# Side-chain substitutions in a minibinder against a Microviridae nonstructural protein

The target is a nonstructural protein from unclassified Microviridae.

Target sequence: MSKKVIVTVRDTKAEAYFSPLFVRSKGEAIRSFADEVNNKDNSIIGQHPEDFHLVYLGTFDEGTAQFELADAPVALARGLDLVRSTE

Starting binder sequence: SLISQAESIRRLVRSGKMSEEQARTALVPLKDEVDRYGEEAAASGSEEAAAAYEATAPDFYDLWGDIMVEAQ

Computed backbone of the complex, before any changes:
């Protein structure tokens, strides 16, 4: 049986959340968010990393179709924390 | 090691000695080190550098996620 991690991104200026995504692990979500943050050309998240937070919502069990949601959204990372120092 | 440093942060969070903000602040410099591994791999083209990055980054970021949830 496999549990998926449910994440979203909060737009702190709009005070709203993107559509949720189902991923294999929290680490996968953070790595993907970091890539998005550093994509300055093709991503609104990369153009304004200060506005976006990666958020954990809970899990979904693919064997039982059961959601286990966190009591409240949990911030996993802020966009600014994941900006890479480049030249 | 970067993994052992992240595991130390996790222990402090679990024991109530670090807040979410403290944990996040401590994790950022470690993330910078992991990012540097990936940059060295890309710049050198070295299979050894790429392997070092892949040996560290997945576990590090899984610990990061677990730490943030546990710090609630």
């Amino acid at each position: 049986m496999s549990k998926k991690v449910i994440v979203t991104v909060r737009d702190t200026k709009a005070e709203a959340y993107f559509s949720p995504l189902f991923v294999r692990s929290k680490g996968e979500a953070i790595r993907s968010f970091a890539d998005e943050v550093n994509n300055k050309d093709n991503s609104i998240i990369g153009q304004h990393p200060e506005d976006f937070h990666l958020v954990y919502l809970g899990t979904f069990d693919e064997g039982t179709a059961q959601f286990e949601l966190a009591d409240a959204p949990v911030a996993l990372a802020r966009g600014l924390d994941l900006v890479r120092s480049t030249e | 090691s970067l993994i052992s440093q992240a595991e130390s942060i996790r222990r402090l969070v679990r024991s109530g000695k670090m807040s979410e903000e403290q944990a996040r602040t401590a994790l950022v410099p470690l993330k910078d080190e992991v990012d540097r591994y990936g940059e060295e791999a890309a710049a050198s083209g070295s299979e050894e550098a790429a392997a070092a990055y892949e040996a560290t980054a997945p576990d590090f970021y899984d610990l990061w996620g677990d730490i943030m949830v546990e710090a609630q």

All structures and effects described here are computational predictions, not experimental measurements.

## Contacts with the target's two helices

The first candidate, Arg24Asp+Val28Tyr+Lys31Arg+Asp62Leu, is predicted to bind far more weakly than the starting binder, which remains the working design. Originally, Arg24, Val28 and Lys31 in the binder's second helix meet target Asp81 through a salt bridge, packing and a backbone hydrogen bond, respectively. Binder Asp62 hydrogen-bonds to target Ser25 and the Gly27 backbone. The candidate has no reliable placement, but a negative charge facing target Asp81 and a nonpolar residue at position 62 are plausible liabilities.

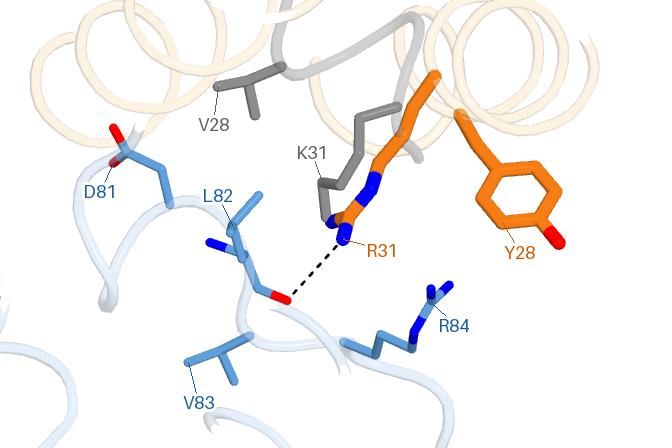
Binder Lys31Arg and Val28Tyr beside target Asp81, Leu82, Val83 and Arg84, with old side chains gray, new ones orange and target residues blue. These views use one predicted model apiece and draw its polar contacts as dashes; a bond that most other predictions lack is treated as absent in the text.

In this binder, Lys31Arg+Ala57Gly+Tyr61Pro+Asp66Ser sharply reduces predicted binding and is set aside. In the binder's third helix, Tyr61 normally lies against target Gly27, Ile30 and Arg31, while Asp66 forms a salt bridge with target Lys26. No dependable complex emerges. Proline and glycine may destabilize the helix, and serine cannot supply the charge.

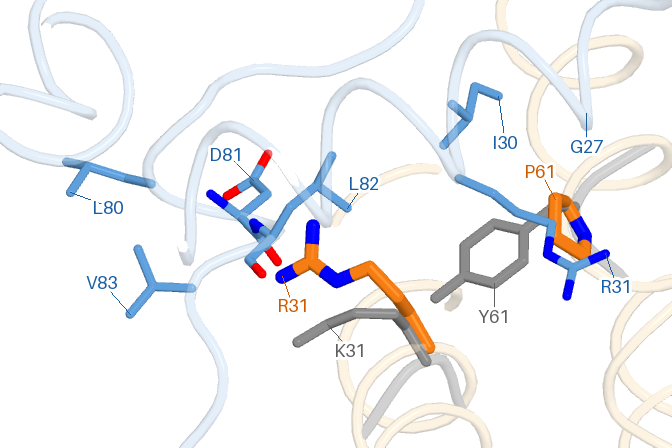
Binder Tyr61Pro and Lys31Arg, overlaid on the earlier pose, near target Gly27, Ile30, Arg31 and Asp81 to Val83.

With Lys31Arg+Tyr53Ile+Glu54Lys+Gln72Lys, the binder's hold is expected to loosen greatly, so the working design stands. Reversing the charge at binder position 54 removes a salt bridge to target Arg31, which also loses contact with binder Tyr53 and Pro58. Lys72 still meets target Val74. The binder's new arginine adds a hydrogen bond to the target Leu82 backbone but approaches the like-charged Arg84. Poorer charge matching may outweigh the added bond.

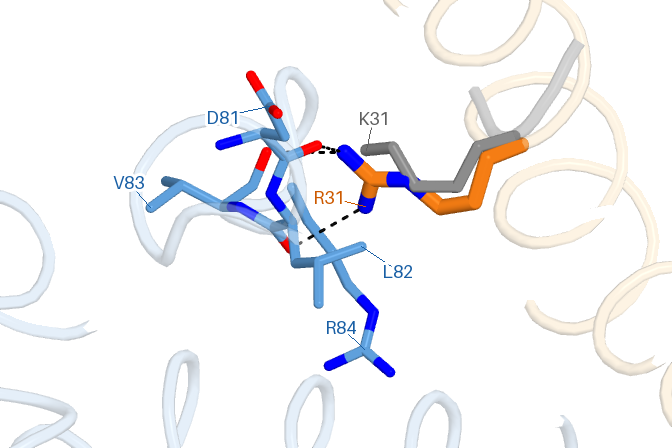
Binder Lys31Arg beside target Asp81, Leu82, Val83 and Arg84.

## The target's strands and neighboring pocket

Between Glu7Gln+Pro29Ala+Pro58Ser+Met68Leu and the working design, the predicted advantage goes to the candidate, and all four substitutions are carried forward. Binder Leu68 rests on target Leu76 as methionine did, Ser58 only grazes target Arg31, and positions 7 and 29 make no lasting contact. Elsewhere, binder Glu21 gains a salt bridge to target Arg78 and Arg24 a hydrogen bond to the target Ala75 backbone, while Asp35 eases away from target Arg84. Removing helical prolines may let the binder settle better, though no substitution can be credited alone.

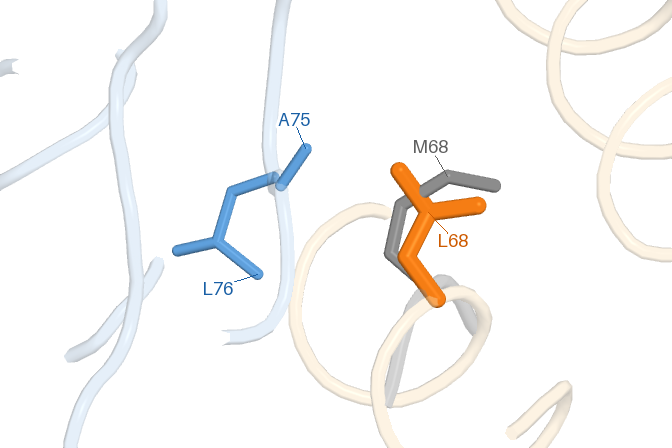
Binder Met68Leu beside target Ala75 and Leu76.

For Glu21Gln+Asp35Gln+Trp64Tyr+Asp66Trp, the computed result is a large loss of binding, and the candidate is dropped. Binder Trp64 lies against target Ile30, Asp81 and Leu82 and hydrogen-bonds to the Leu76 backbone; tyrosine keeps only the Ile30 contact. The salt bridges from binder positions 21 and 66 to target Arg78 and Lys26 also vanish. New polar contacts, including one from binder Gln35 to the target Leu82 backbone, apparently do not compensate.

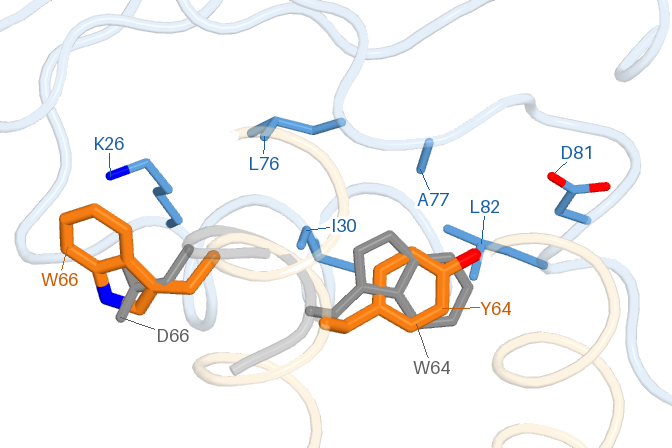
Binder Trp64Tyr and Asp66Trp among target Lys26, Ile30, Leu76, Asp81 and Leu82.

## The start of the target's first helix and outlying binder positions

Val28Ile+Asp35Lys+Tyr61Asn+Asp62Tyr is predicted to bind far more weakly than the working design and is discarded. Its position on the target is uncertain. Asparagine probably cannot cover target Gly27, Ile30 and Arg31 as binder Tyr61 does, and tyrosine may be too bulky to reproduce the hydrogen bonds of binder Asp62. Lys35 also puts positive charge where aspartate brushed target Arg84.

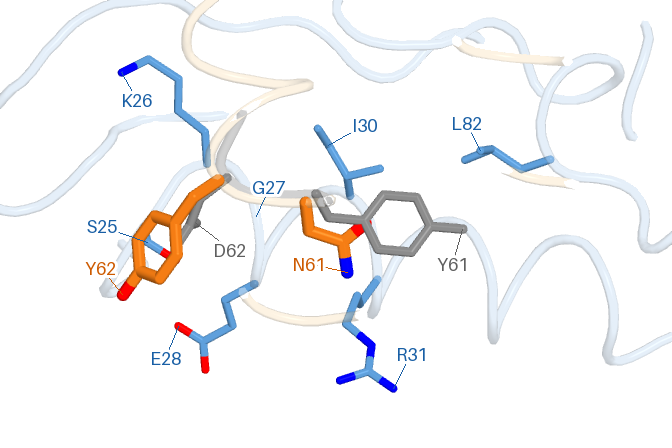
Binder Asp62Tyr and Tyr61Asn, overlaid on the earlier pose, near target Ser25 to Glu28, Ile30 and Arg31.

Ser8Gly leaves predicted binding essentially unaltered and is not adopted. Neither residue at this position in the binder's first helix engages the target, which probably explains the tolerance.

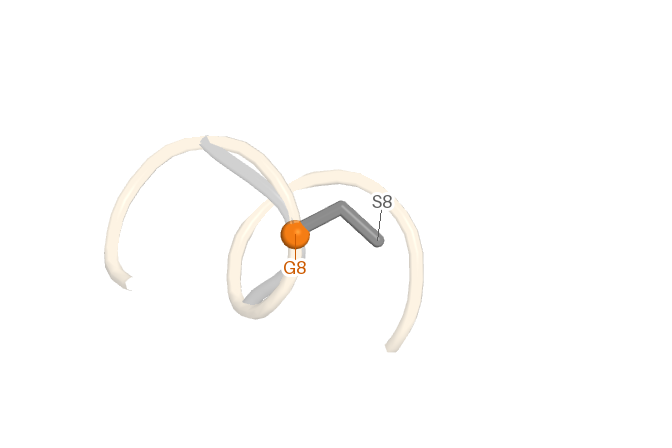
Binder Ser8Gly, with no target residue near enough to be drawn.

With Tyr53Phe, the binder's hold is expected to stay about the same, so tyrosine is retained. Both rings only skim target Arg31, suggesting that the hydroxyl contributes little.

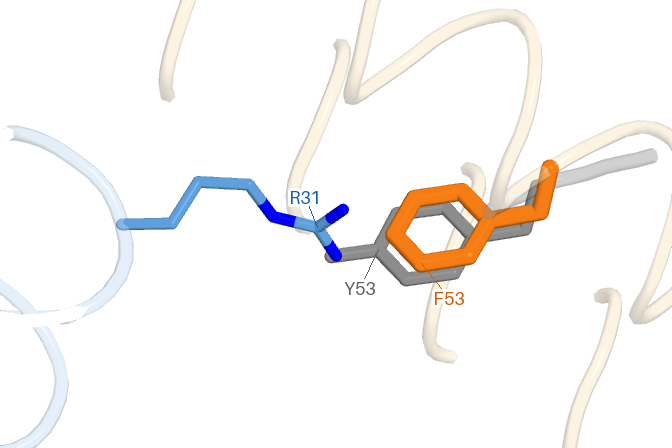
Binder Tyr53Phe beside target Arg31.

## Around target Ile30, Leu76 and Asp81

Comparing Arg24His+Ser58Gly+Leu68Phe+Gln72Glu with the working design gives a large predicted advantage to the working design. Binder His24 hydrogen-bonds to target Asp81 but lacks arginine's salt bridge and its bond to the Ala75 backbone. Phe68 sits only loosely on target Leu76, and Glu72 leaves target Val74. Binder Asp62 also loses its hydrogen bonds, so the interface seems to shift, despite new contacts from binder Lys31 and Val69.

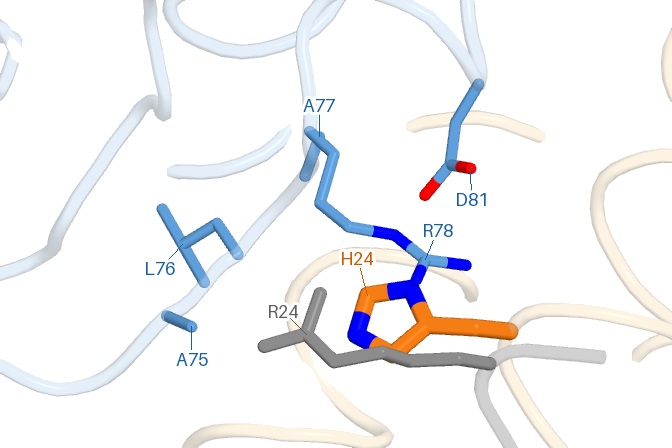
Binder Arg24His beside target Ala75 to Arg78 and Asp81.

Tyr61Trp brings a loss in computed binding and is not kept. The larger ring preserves contact with target Gly27, Ile30 and Arg31 and also reaches Leu82. However, binder Arg24 loses its salt bridge to target Asp81, and binder Glu39 its contact with target Thr86. The extra bulk may displace the binder's second helix.

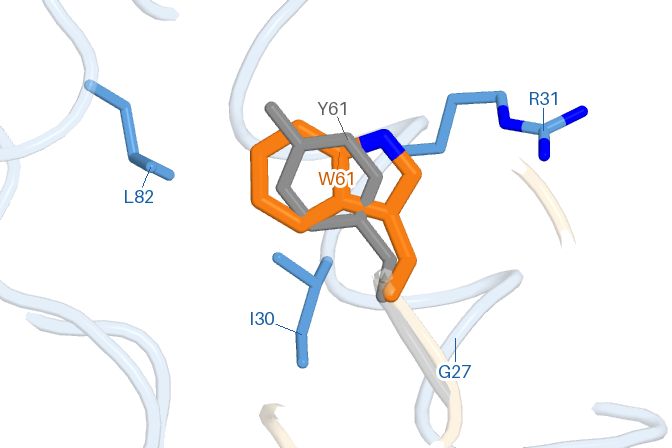
Binder Tyr61Trp among target Gly27, Ile30, Arg31 and Leu82.

Asp62Asn is predicted to bind about as well as the working design, which keeps its aspartate. Asparagine makes the same hydrogen bonds to target Ser25 and the Gly27 backbone. Backbone amides at the start of a helix often lack partners, so a short hydrogen-bond acceptor seems to matter more here than a charge.

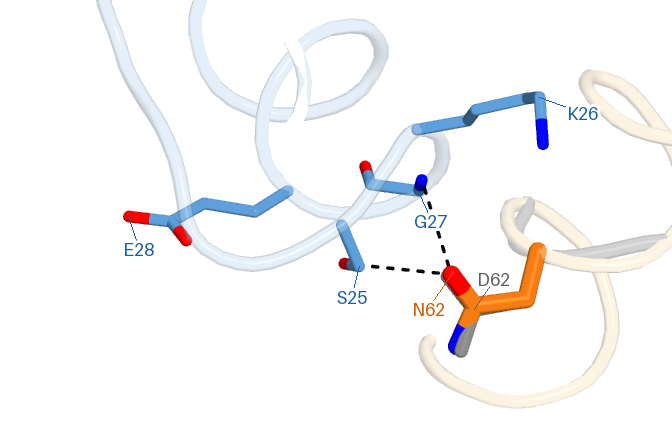
Binder Asp62Asn beside target Ser25, Lys26, Gly27 and Glu28.

Trp64Phe greatly reduces predicted binding and is rejected. Phenylalanine still meets target Ile30 but misses Asp81 and Leu82, and it has no ring NH to donate to the Leu76 backbone. Binder Leu68 loses target Leu76 too, and Gln72 replaces Arg24 in bonding to the target Ala75 backbone. As tyrosine also suggested, aromatic character alone appears insufficient.

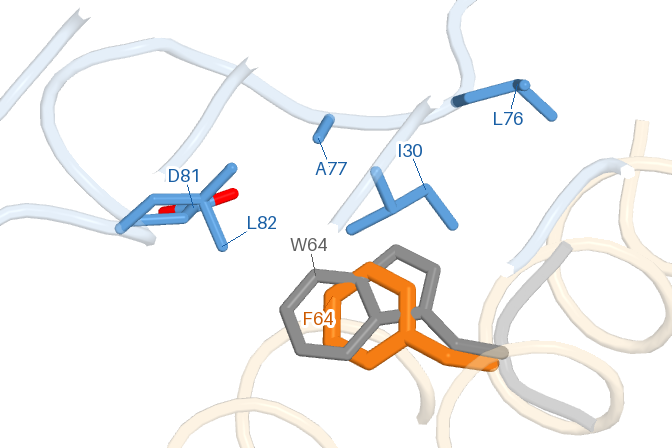
Binder Trp64Phe among target Ile30, Leu76, Ala77, Asp81 and Leu82.

With Lys31Ala+Asp35Glu+Asp66Glu+Val69Ile, the binder's hold is expected to loosen, and the working design remains. Binder Ala31 gives up lysine's packing against target Leu82 and its hydrogen bond to the Val83 backbone. Glu66, though still acidic, loses the salt bridge to target Lys26, implying that length matters. These losses may outweigh the contacts that binder Ile69 adds with target Leu76 and Glu35 with target Arg84.

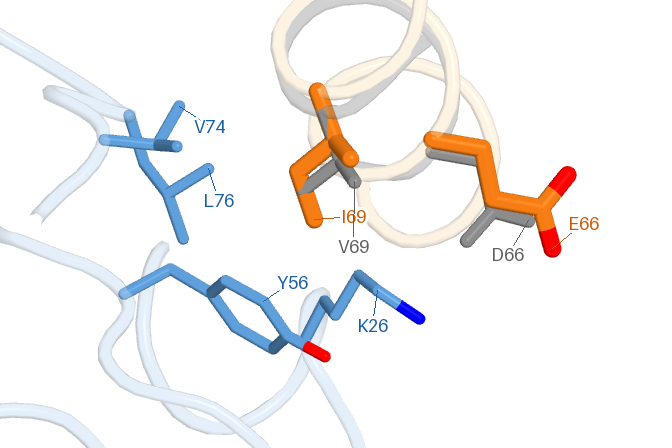
Binder Val69Ile and Asp66Glu beside target Lys26, Tyr56, Val74 and Leu76.

Against Arg24Phe+Glu54Tyr+Asp62Val+Asp66Glu, the working design keeps a wide predicted advantage. The candidate cannot be placed with confidence. Its uncharged rings cannot replace the salt bridges to target Asp81 and Arg31, and valine cannot hydrogen-bond to target Ser25 through its side chain. The individual costs are inseparable.

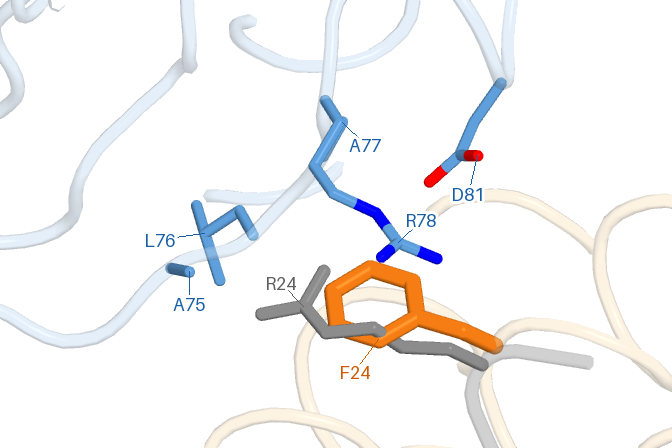
Binder Arg24Phe beside target Ala75 to Arg78 and Asp81.

Trp64Leu causes a large computed loss of binding, so tryptophan stays. Leucine makes only glancing contact with target Ile30 and Leu76, and the salt bridge from binder Arg24 to target Asp81 disappears. Like both smaller rings, leucine seems unable to span the pocket and bond to its edge.

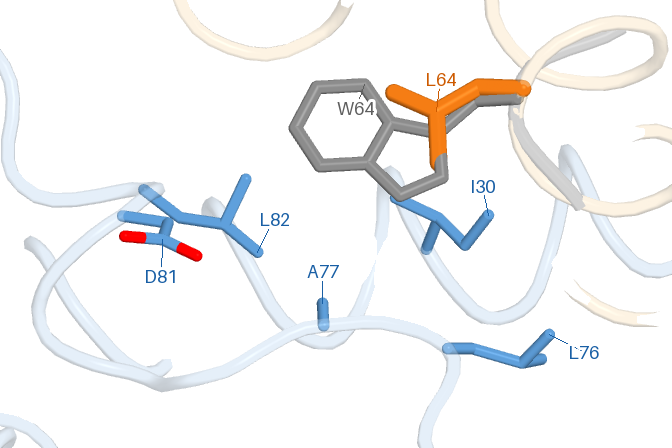
Binder Trp64Leu among target Ile30, Leu76, Ala77, Asp81 and Leu82.

## The target's tail and the interface edges

Asp35Glu alone is predicted to bind more tightly and becomes the working design. The contacts do not explain this: aspartate grazes target Arg84, glutamate has no persistent partner, and binder Glu39 loses target Thr86. Glutamate's greater preference for helices is one possible cause. The earlier loss in a candidate containing Asp35Glu therefore probably arose from its companion substitutions.

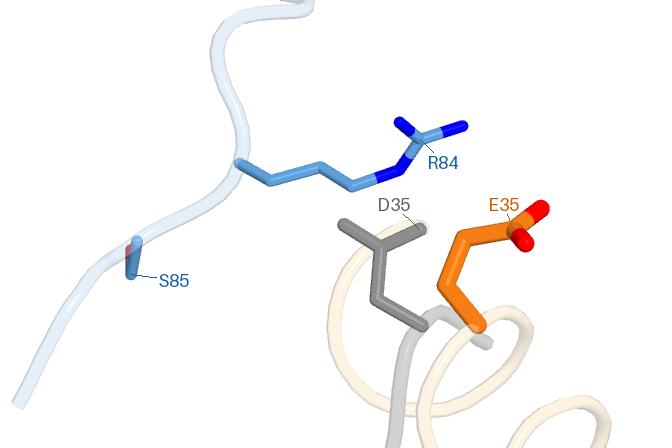
Binder Asp35Glu near target Arg84 and Ser85.

Asp32Glu makes no appreciable difference to predicted binding and is not carried forward. Binder Asp32 has no regular partner, and the longer glutamate just reaches target Val83 and Ser85, apparently too lightly to matter.

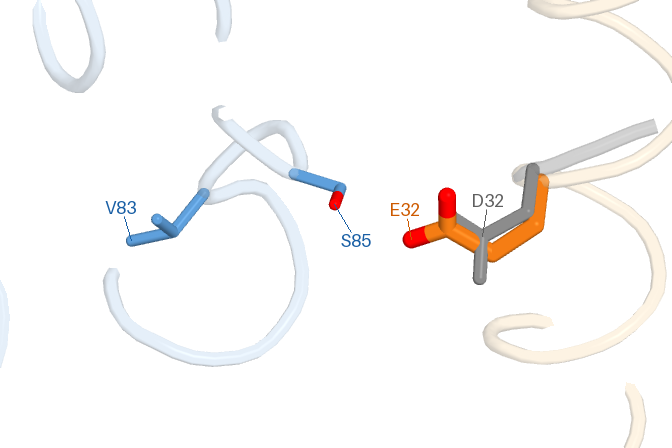
Binder Asp32Glu near target Val83 and Ser85.

With Glu21Gln+Ala57Leu+Leu68Asn+Gln72Met, the binder's hold is expected to loosen greatly, leaving the working design in place. Binder Leu57 gains packing against target Arg31, Asn68 adds a hydrogen bond to the target Leu76 backbone, and Met72 keeps target Val74. Yet binder Gln21 loses the salt bridge to target Arg78, and Arg24 its bond to the target Ala75 backbone. Those losses, or placing a polar group against nonpolar Leu76, may outweigh the gains.

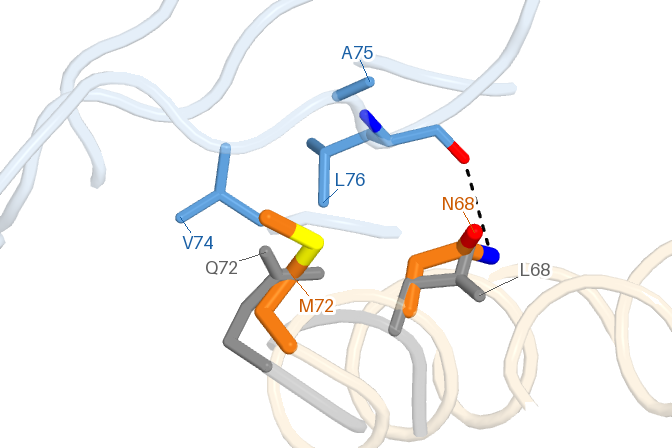
Binder Leu68Asn and Gln72Met beside target Val74, Ala75 and Leu76.

For Glu21Ala+Asp32Glu+Asp62Ala+Asp66Tyr, the computed result is a large loss of binding, and the candidate is set aside. No trustworthy arrangement is found. Since Asp32Glu alone is neutral, the likelier cause is removal of the binder acids that engage target Arg78, Ser25, Gly27 and Lys26.

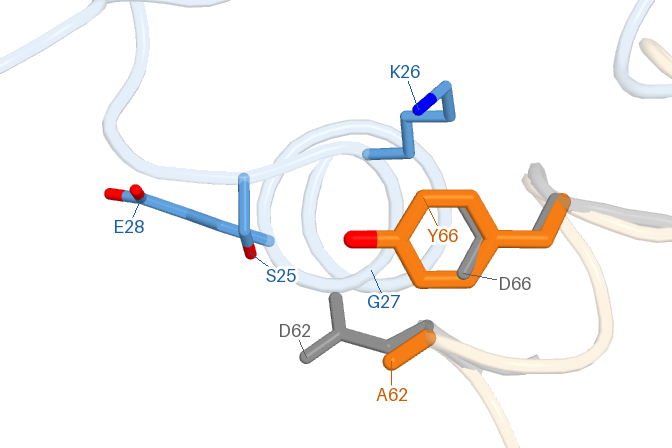
Binder Asp62Ala and Asp66Tyr, overlaid on the earlier pose, near target Ser25 to Glu28.

## The resulting interface

The best design carries Glu7Gln+Pro29Ala+Asp35Glu+Pro58Ser+Met68Leu. It is predicted to bind far better than the starting binder, with a confidently modelled interface.

Final binder sequence: SLISQAQSIRRLVRSGKMSEEQARTALVALKDEVERYGEEAAASGSEEAAAAYEATASDFYDLWGDILVEAQ

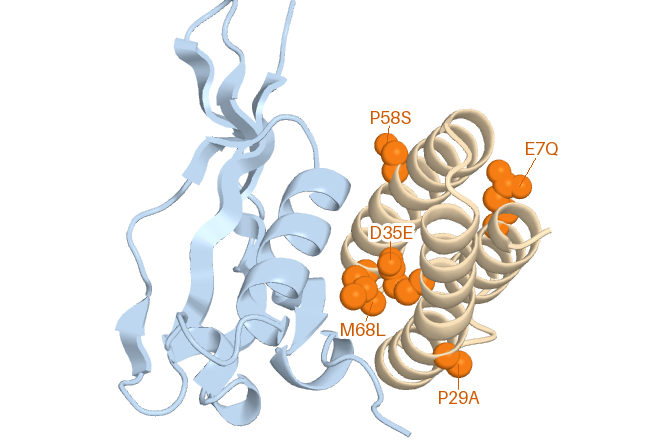
The final complex, with the target pale blue, the binder pale orange and side chains that differ from the start as orange spheres.

The predictions most clearly favor tryptophan at binder position 64, spanning target Ile30 and Leu82 and hydrogen-bonding to the Leu76 backbone. They prefer tyrosine to tryptophan at 61, over target Gly27, Ile30 and Arg31. At 62 they accept aspartate or asparagine to bond with target Ser25 and Gly27; every candidate with a nonpolar or aromatic residue there lacks a reliable placement.

Evidence for the surrounding contacts comes from combined substitutions and is less direct. It favors binder Glu21, Glu54 and Asp66 opposite target Arg78, Arg31 and Lys26, with binder Arg24 and Val28 at target Asp81 and Lys31 along target Leu82 and Val83. Binder Leu68, Val69 and Gln72 cover target Leu76, Tyr56 and Val74. Away from the main contacts, glutamate is preferred to aspartate at 35, and removing the binder's helical prolines may help.

The predictions argue against shrinking binder Trp64, enlarging Tyr61, or neutralizing or reversing the paired charges, even when the replacement adds contacts of its own.